Nanobody swaps against Treponema dihydrofolate reductase

The target is dihydrofolate reductase from Treponema: MIALIAARSKNNVIGKNGRLPWNIPEDLKRFKKLTDGNTVIMGRKTFEDIGAPLVNRFNIVLSRTKKIKTENCITAENFSEALKKAASSDVFIIGGEAVFREALPIVDIMYITEIDAEYSGDTYFPQFELTEFERTEGHKIDTPVPYRYVTYIKKIKIL

The starting binder is a nanobody, with residues numbered in order along the chain: QVQLQESGGGLVQAGGSLRLSCAASGRTFETNHMGWFRQAPGTEREFVAAIELSGGKTYYADSVKGRFTISIDKAKNTVYLQMNSLKPEDTAVYYCAAGESILYFRSADYWGQGTQVTVSS

In silico complex, binder last:
């Protein structure tokens, strides 16, 4: 299963200055729960912003120039290579903007935290064809800033 | 598991100083950052400062830059927040935090119970 996991604001922001614009501790817990023991794929900028490989996951960093080859972290030049080198049947694409855009045609499912507030930012979740996905939303979670967990499941093509 | 215990909060007049301490125990090797968040009533918990455990690099919120200093005593597994030139706006519960990347995620895997800091005018 090829999954994408992200959080976005009402105005589609996913980041600002190399970090998340919001503080939602339960969303970090959910991120860890979903990705734990699995393969994560990210762009080089996101890897540098996080600062280290994520613990208890197999990390694949998309880069044509950087070379990493450790037990828990490798580089791959593209998605095709990254998917062949995945250490788990479930693979999670975790960002950033350019990587999400490239991933949209190949994902089976998207786990998106939709935050019901506007944020200023410098990176955005890419536009995508809503008609290609079945959208299922969870209940509103009350915090100082309300949000919902939303799942987008890729529709099976007819023909 | 990582356990975090804060100390050093209290009441101080504006312009004063406090030093917060956070002692860490347990499986601390699973964390890369330690630091501090704060929360005033009716607001979101906000990032204050972090230190990278491996390299000692420090990070500060713009609102505290130049007034607060984070440091670590690795022998005691203890992180300190020296808070100088305190303002009434610094009044909050301060939470020690530990995680893989508390700056990027603006959150943490492990939290202390919090210590109250009150700055009177």
């Amino acid at each position: 299963m090829i999954a994408l996991i992200a959080a976005r604001s009402k105005n589609n922001v996913i980041g600002k200055n190399g970090r998340l614009p919001w503080n939602i501790p339960e969303d970090l817990k959910r991120f860890k729960k979903l990705t734990d023991g699995n393969t994560v794929i990210m762009g080089r900028k996101t890897f540098e912003d996080i600062g280290a490989p994520l613990v208890n996951r197999f990390n694949i960093v998309l880069s044509r120039t950087k070379k990493i080859k450790t037990e828990n972290c490798i580089t791959a030049e593209n998605f095709s290579e990254a998917l062949k080198k995945a250490a788990s049947s479930d693979v999670f694409i975790i960002g950033g903007e350019a990587v999400f855009r490239e991933a949209l045609p190949i994902v089976d499912i998207m786990y998106i935290t939709e935050i019901d507030a506007e944020y200023s930012g410098d990176t955005y979740f890419p536009q995508f064809e809503l008609t290609e996905f079945e959208r299922t939303e969870g209940h509103k979670i009350d915090t100082p800033v309300p949000y919902r967990y939303v799942t987008y499941i890729k529709k099976i093509k007819i023909l | 598991q990582v356990q975090l215990q804060e100390s050093g909060g209290g009441l101080v007049q504006a312009g004063g100083s406090l030093r917060l301490s956070c002692a860490a125990s347990g499986r601390t090797f699973e964390t890369n950052h330690m630091g501090w968040f704060r929360q005033a009533p009716g607001t979101e918990r906000e990032f204050v400062a972090a230190i990278e455990l491996s390299g000692g690099k420090t990070y500060y919120a713009d609102s505290v830059k130049g007034r607060f200093t984070i440091s670590i005593d690795k022998a005691k597994n203890t992180v300190y927040l020296q808070m100088n030139s305190l303002k009434p706006e610094d009044t909050a519960v301060y939470y020690c935090a530990a995680g893989e990347s508390i700056l990027y995620f603006r959150s943490a895997d492990y939290w202390g119970q919090g210590t109250q800091v009150t700055v009177s005018s």

Every structure and every outcome here is computed, not measured, so real experiments could disagree with any of the binding effects described.

1. Does a mutant with E100I, Y104R and A108L, all in the binder's CDR3, hold the target more firmly than the baseline, which is the starting design? No, it is predicted to hold far less firmly. In the baseline, binder Glu100 forms a salt bridge with target Arg57, hydrogen-bonds to the backbone of target Val55 and lies against Leu54. Binder Tyr104 covers target Gly18, Leu20, Asp49 and Ile50, and pairs backbone to backbone with Leu20. Ala108 only grazes target Leu28. The model finds no reliable placement for the mutant, so its new contacts can't be read. One likely factor is that isoleucine has no charge to offer Arg57, but the three swaps can't be separated. The baseline stays.

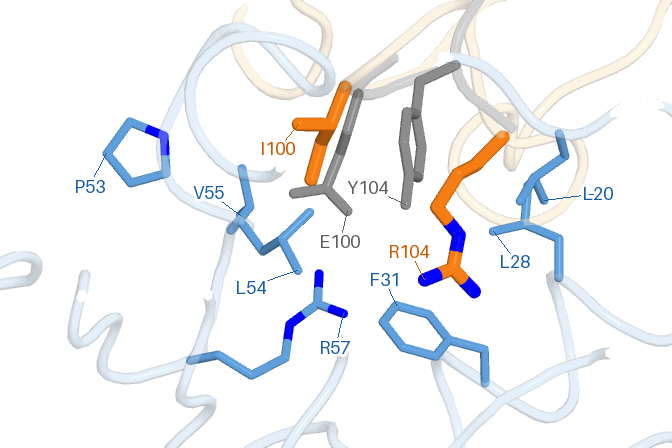
Close-up of E100I and Y104R laid onto the earlier design's pose, with the old side chains gray, the new ones orange and target residues including Leu20, Leu54, Val55 and Arg57 blue. The close-ups each come from a single predicted structure, whose polar contacts are dashed; a bond that most other predictions lack is treated as absent in the text.

2. Would S101D, a single swap in CDR3, hurt how this binder sticks to the target? Yes, it is predicted to hurt badly. Binder Ser101 sits against target Ile50 and hydrogen-bonds to that residue's backbone. With aspartate there, the model no longer gives a dependable pose, so nothing certain can be said about the replacement contacts. Aspartate is larger than serine and carries a negative charge, which probably suits a spot beside a greasy isoleucine poorly. The baseline is still the starting design.

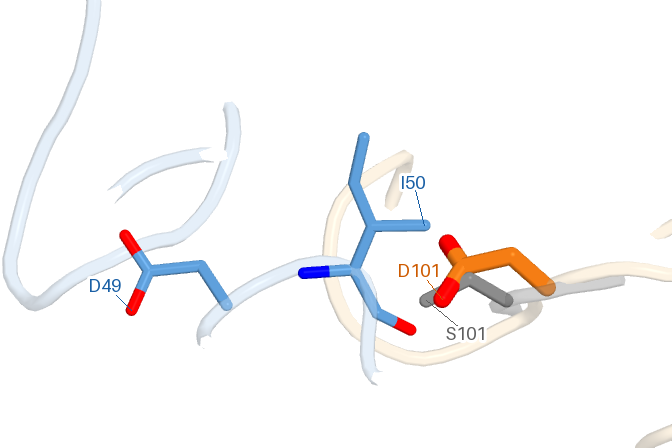
Close-up of S101D, with target residues Asp49 and Ile50.

3. Would E100L, Y104L and R106P together strengthen how the binder grips the target? No, the prediction is a much weaker grip. Binder Glu100 and Tyr104 have the roles already described: the first engages target Leu54, Val55 and Arg57, the second Gly18, Leu20, Asp49 and Ile50. Binder Arg106 lies on target Pro21 and its side chain hydrogen-bonds to the backbone there. The mutant's pose is too uncertain to show what replaces any of this. Neither leucine nor proline has a side chain that can hydrogen-bond, which may be part of the cost, though no one swap can be blamed. The baseline doesn't change.

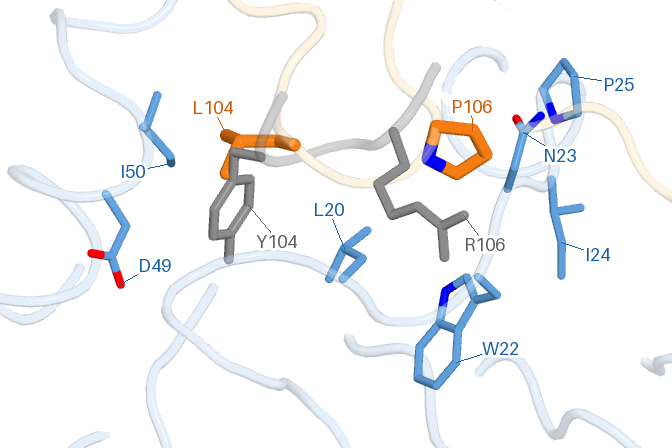
Close-up of Y104L and R106P laid onto the earlier design's pose, with target residues including Leu20, Trp22, Asn23, Asp49 and Ile50.

4. Does combining N32R in CDR1 with R106N and D109E in CDR3 leave the target bound more firmly than the baseline does? Yes, more firmly, according to the model. Binder Asn32 merely brushes target Ala52, whereas Arg32 hydrogen-bonds to the backbone of Pro53 and lies on Val55. Arg106, which holds Pro21, gives way to Asn106, whose side chain hydrogen-bonds to target Arg19 and to the backbones of Leu20 and Pro21. Glu109 keeps Asp109's salt bridge with target Lys32 and now rests on Leu28. The pose shifts too: binder His33, Phe47 and Ile102 gain contacts, while Ser101 and Tyr104 lose hydrogen bonds. Trading a positive side chain for a neutral, polar one near target Arg19 may help, but the gain belongs to the trio. All three swaps enter the baseline.

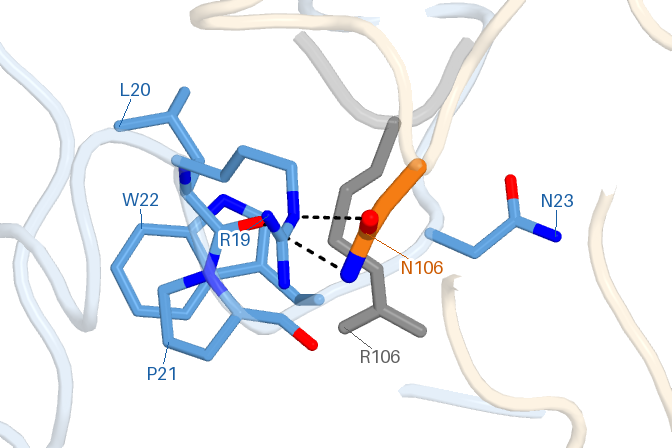
Close-up of R106N, with target residues Arg19, Leu20, Pro21, Trp22 and Asn23.

5. Would L103R, alone in CDR3, hurt the binder's hold? Yes, it is predicted to hurt. In the new baseline, binder Leu103 packs against target Arg19, Leu20 and Ile50, and its backbone pairs with the backbones of Leu20 and Asp49. Arg103 keeps that backbone pairing, but its side chain lies along Thr46, Asp49 and Ile50 instead. Elsewhere, binder Asn106 loses its hydrogen bond to the backbone of Pro21. A second positive charge in the neighborhood of target Arg19 is a plausible reason for the loss. Leu103 remains.

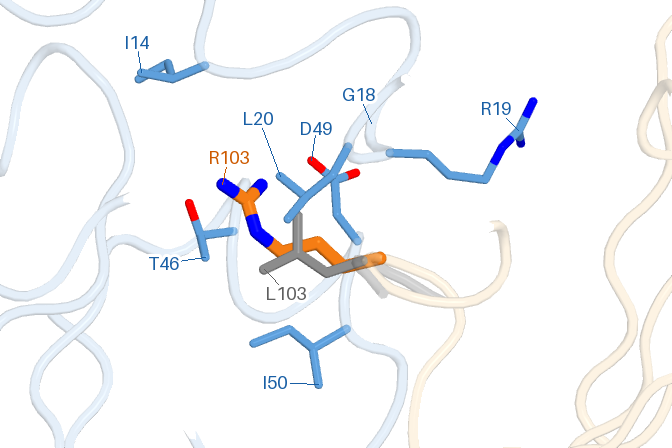
Close-up of L103R, with target residues including Arg19, Leu20, Thr46, Asp49 and Ile50.

6. Would F29S, in CDR1, strengthen the grip on the target? No, it is predicted to weaken it. The ring of binder Phe29 packs against target Val55, and Ser29 hardly reaches that residue. No other contact changes noticeably, so the simplest inference is that a small, polar side chain can't replace the greasy surface a phenylalanine lays on valine. The baseline keeps Phe29.

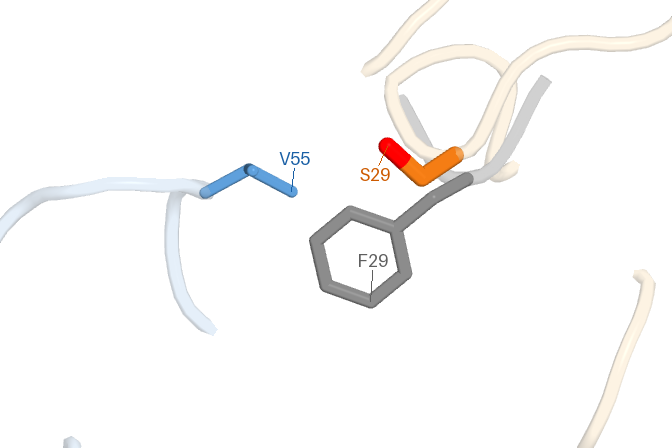
Close-up of F29S, with target residue Val55.

7. Is the target held more firmly once F29Y in CDR1 joins S101T and Y104G in CDR3? No, less firmly, by the model's estimate. Tyr29 makes no lasting contact where Phe29 covers target Val55. Thr101 leaves Ile50 and only skims Leu28 and Leu54. Tyr104 packs on target Leu20, Leu28 and Phe31 in the baseline, while Gly104 offers just a backbone pairing with Asp49. As the pose moves, binder Ser107 gains a hydrogen bond to target Asn23, but His33, Phe47 and Ile102 lose their contacts. Glycine has no side chain to fill the tyrosine's place, which probably matters, although the swaps aren't tested apart here. The baseline stands.

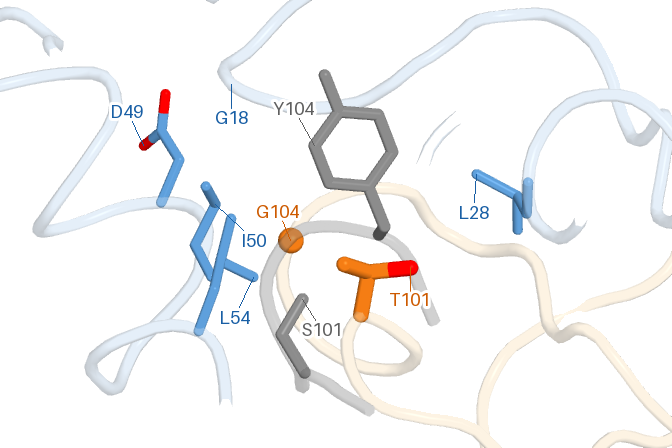
Close-up of S101T and Y104G, with the old binder laid onto the new pose and target residues Gly18, Leu28, Asp49, Ile50 and Leu54.

8. Would L103Q hurt binding to this target? Yes, the prediction says it does. Gln103 keeps the backbone pairing with target Leu20 and Asp49 and still packs on Leu20 and Ile50, but it gives up Leu103's contact with Arg19. Binder Asn106 also loses its hydrogen bond to Arg19. Glutamine is close to leucine in size but polar, so it is likely a poorer match for a packing role. Leucine stays at 103.

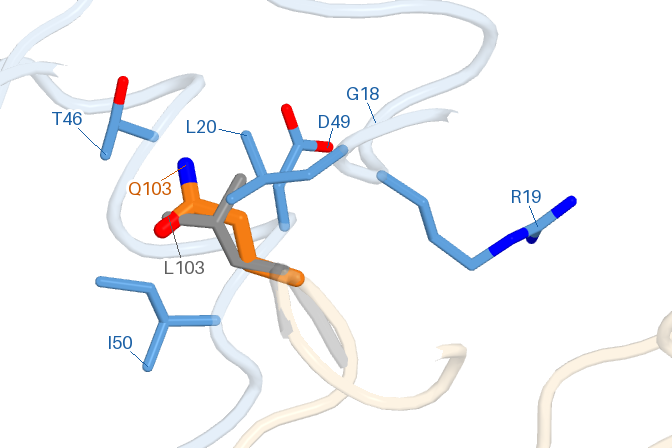
Close-up of L103Q, with target residues including Arg19, Leu20, Asp49 and Ile50.

9. Would K57S, in CDR2, strengthen how the binder grips the target? Yes, it is predicted to strengthen binding. Binder Lys57 touches target Glu48 only lightly, and Ser57 has no lasting contact with the target at all. The contacts therefore don't explain the gain; opposite charges at Lys57 and Glu48 might even have suggested a loss. Ser57 joins Arg32, Asn106 and Glu109 in the baseline.

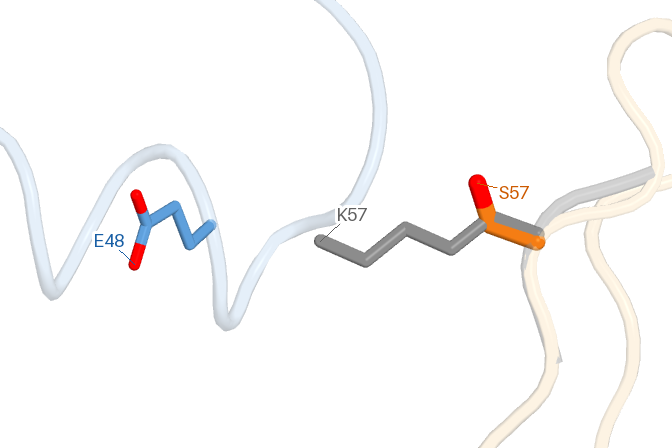
Close-up of K57S, with target residue Glu48.

10. Does a mutant with Y59M in CDR2, plus S101T and Y104K in CDR3, bind more firmly than the baseline? No, it is expected to bind far less firmly. Binder Tyr59 has only light contact with target Glu48 and Gly51, and Ser101 packs on Ile50. Tyr104 does more, lying across target Leu20, Leu28 and Phe31. The model can't place the mutant with any assurance, so the new contacts are unknown. Lysine brings a charge to a place where an aromatic ring meets greasy side chains, a likely mismatch, but the blame can't be divided. None of the three swaps is kept.

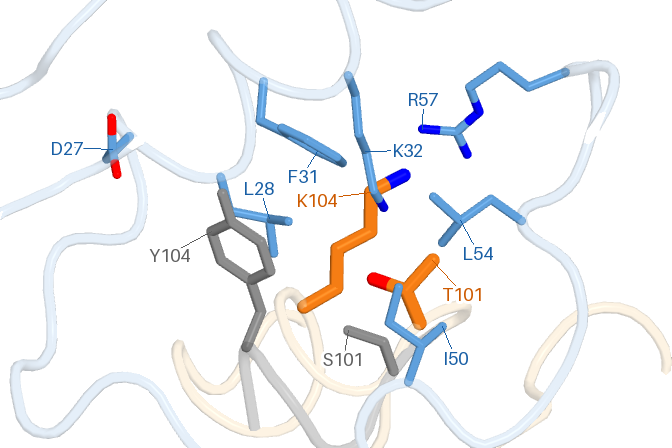
Close-up of S101T and Y104K laid onto the earlier design's pose, with target residues including Leu28, Phe31, Lys32 and Ile50.

11. Would E100S, S101T and L103V, all in CDR3, hurt the binder's hold? Yes, and the predicted harm is large. Binder Glu100 forms salt bridges with target Lys32 and Arg57, hydrogen-bonds to the backbone of Val55 and packs on Leu54. Ser101 rests on Ile50, and Leu103 packs on Arg19, Leu20, Asp49 and Ile50 while pairing with the backbones of Leu20 and Asp49. No trustworthy pose emerges for the mutant. Serine is uncharged and can't form either salt bridge, which may account for some of the loss; the rest can't be assigned. The baseline is untouched.

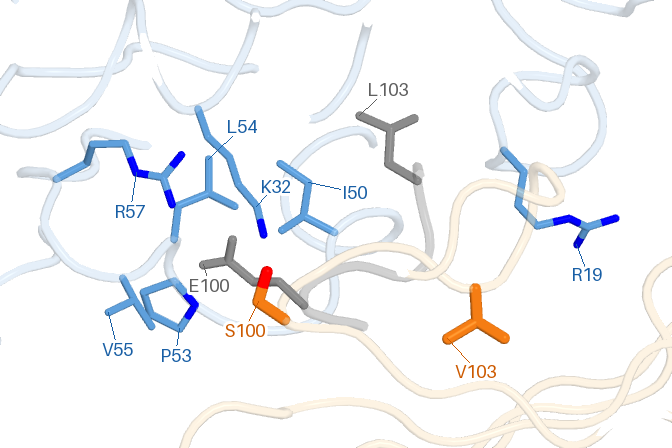
Close-up of E100S and L103V laid onto the earlier design's pose, with target residues including Arg19, Lys32, Leu54, Val55 and Arg57.

12. Would L103N, S107V and E109D, again in CDR3, strengthen the grip? No, the model expects it to become much weaker. Besides Leu103's packing, the baseline has binder Ser107 hydrogen-bonding through its side chain to the backbones of target Trp22 and Ile24. Glu109 is only in slight contact with Lys32. The mutant's placement is unresolved. Valine can't make serine's side-chain hydrogen bonds, so S107V may contribute, but this mutant doesn't isolate it. The baseline carries on unchanged.

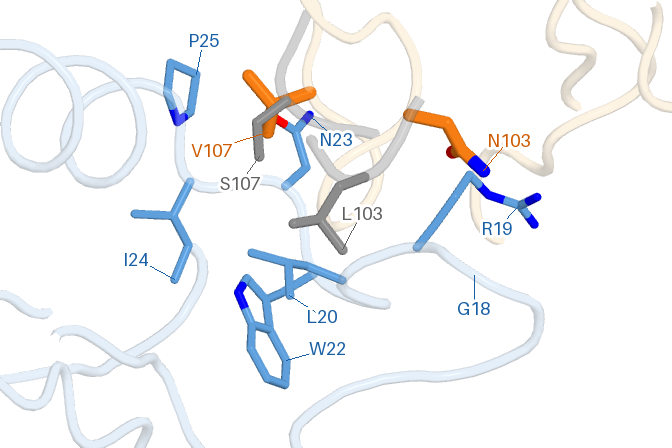
Close-up of L103N and S107V laid onto the earlier design's pose, with target residues including Arg19, Leu20, Trp22, Asn23 and Ile24.

13. With Ser57 now in the baseline, does L103R leave the target bound more firmly? No, less firmly, the model predicts. Arg103 again keeps the backbone pairing with target Leu20 and Asp49, and again its side chain leaves Arg19 and Leu20 for Thr46, Asp49 and Ile50. Binder Tyr104 gains packing on Ile50, while Phe29 loses Val55. The same inference fits as before: a positive side chain is a poor companion for target Arg19. Leu103 is retained.

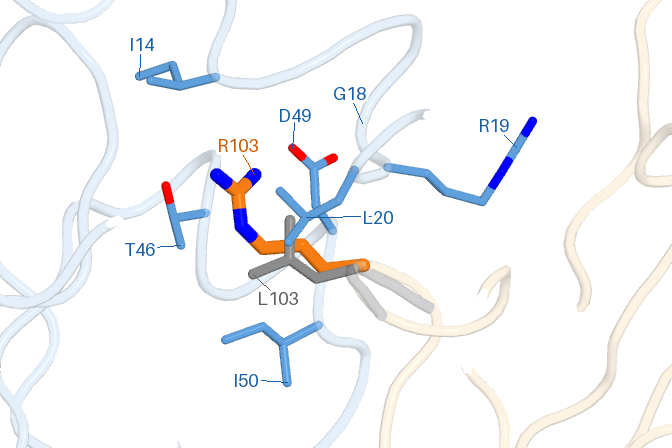
Close-up of L103R, with target residues including Arg19, Leu20, Thr46, Asp49 and Ile50.

14. Would Y59R, in CDR2, hurt how this binder sticks to the target? No, there is likely no real effect, as far as the model can tell. Binder Tyr59 has only faint contact with target Glu48 and Gly51, and Arg59 has none that lasts. Around it, Ser101 regains a hydrogen bond to the backbone of Ile50, and Tyr104 regains its backbone pairing with Leu20 and packing on Asp49. Against that, binder Phe29, His33 and Phe47 lose their contacts. These gains and losses may roughly cancel. With no clear advantage, Y59R isn't adopted.

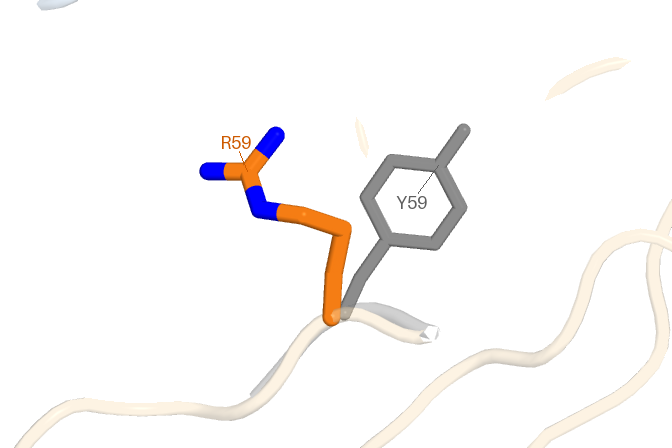
Close-up of Y59R, with the old binder laid onto the new pose and no target residue near enough to be drawn.

15. Would S101T, Y104F and N106T together strengthen the binder's grip? No, they are predicted to weaken it greatly. Ser101 packs on target Ile50, Tyr104 on Leu20, Leu28 and Phe31, and Asn106 hydrogen-bonds to Arg19 and to the backbones of Leu20 and Pro21. The mutant has no pose firm enough to interpret. Phenylalanine keeps the aromatic ring and threonine can still hydrogen-bond, so the old contacts alone don't explain so large a drop. The baseline remains.

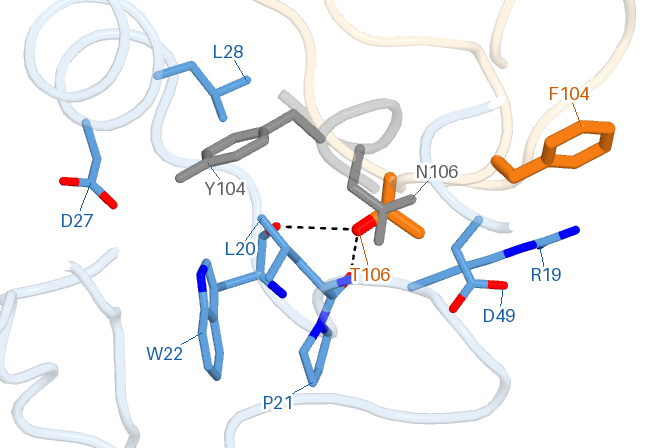
Close-up of Y104F and N106T, with target residues including Arg19, Leu20, Pro21, Leu28 and Asp49.

16. Does L103Y make the binder hold more firmly than the baseline? No, just as firmly, by prediction. Tyr103 packs on target Arg19 and hydrogen-bonds to it through its own backbone, but gives up Leu103's contacts with Leu20, Asp49 and Ile50. The pose shifts: binder Ser101 gains a hydrogen bond to the backbone of Ile50 and Tyr104 reaches Gly18 and Arg19, while Glu30 loses its salt bridge with Lys32, and Phe29 and His33 lose packing. An aromatic ring can lie well against an arginine, which may offset what is lost. Leu103 stays, since the swap brings no clear gain.

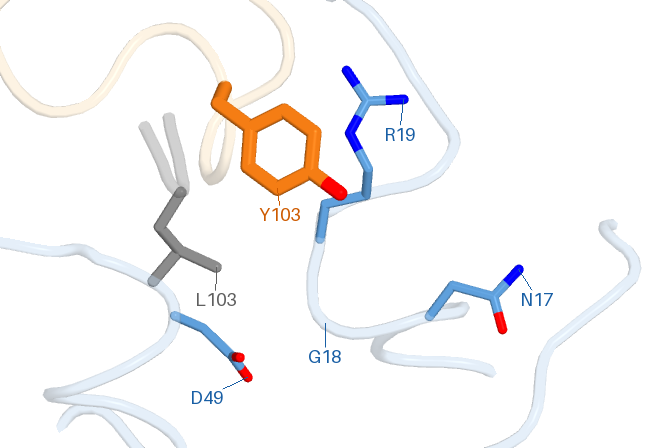
Close-up of L103Y, with the old binder laid onto the new pose and target residues Asn17, Gly18, Arg19 and Asp49.

17. Would S101A, in CDR3, hurt the binder's hold on the target? No, it should actually help, the model predicts. Binder Ser101 packs on target Ile50, and Ala101 only just meets it. The pose shifts, and framework residue Glu44 gains hydrogen bonds to the backbone of target Asn23 and to Tyr119. Arg32 moves from Val55 to Ala52, while Phe29 and His33 lose contacts. In the baseline, Ser101's hydroxyl makes no hydrogen bond to the target, so giving it up may cost little. Ala101 enters the baseline.

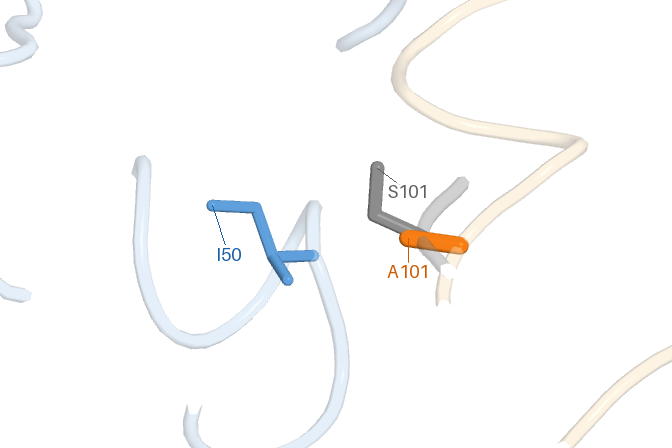
Close-up of S101A, with target residue Ile50.

The best design overall carries N32R, K57S, S101A, R106N and D109E, and is predicted to bind far better than the start: QVQLQESGGGLVQAGGSLRLSCAASGRTFETRHMGWFRQAPGTEREFVAAIELSGGSTYYADSVKGRFTISIDKAKNTVYLQMNSLKPEDTAVYYCAAGEAILYFNSAEYWGQGTQVTVSS

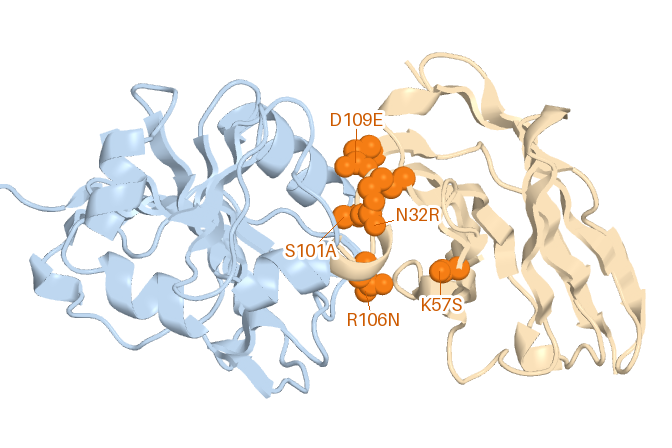
The whole final complex, with the target pale blue, the binder pale orange and the side chains that differ from the start shown as orange spheres.

What does this target want from a binder? The predictions favor a CDR3 that carries most of the interface. Position 100 appears to need a negative side chain for target Arg57 and the backbone of Val55; isoleucine, leucine and serine all appear in much weaker mutants, though never alone. Position 103 favors leucine: arginine and glutamine each weaken binding by themselves, tyrosine matches it, and valine and asparagine fail only in company. Position 104 favors tyrosine, since arginine, leucine, glycine, lysine and phenylalanine all sit in losing mutants, again always with other swaps.

Position 101 wants something small. Alanine helps on its own and aspartate does great harm on its own, while threonine appears only in losing combinations. Asparagine at 106 suits the polar stretch from target Arg19 to Asn23, but its benefit arrives together with Arg32 and Glu109. Serine at 107 is worth keeping for its hydrogen bonds, although valine is never tried there alone.

Outside CDR3, the predictions favor phenylalanine over serine at 29, even though its packing on Val55 is absent from the final pose. Glu30 in CDR1 pairs with target Lys32, and framework Glu44 reaches Asn23 and Tyr119; neither is varied. In CDR2, serine improves on lysine at 57 for reasons the contacts don't show, and position 59 tolerates arginine. The main things to avoid are positive charge beside target Arg19, negative charge against Ile50, and several simultaneous changes to the CDR3 residues that hold the interface together.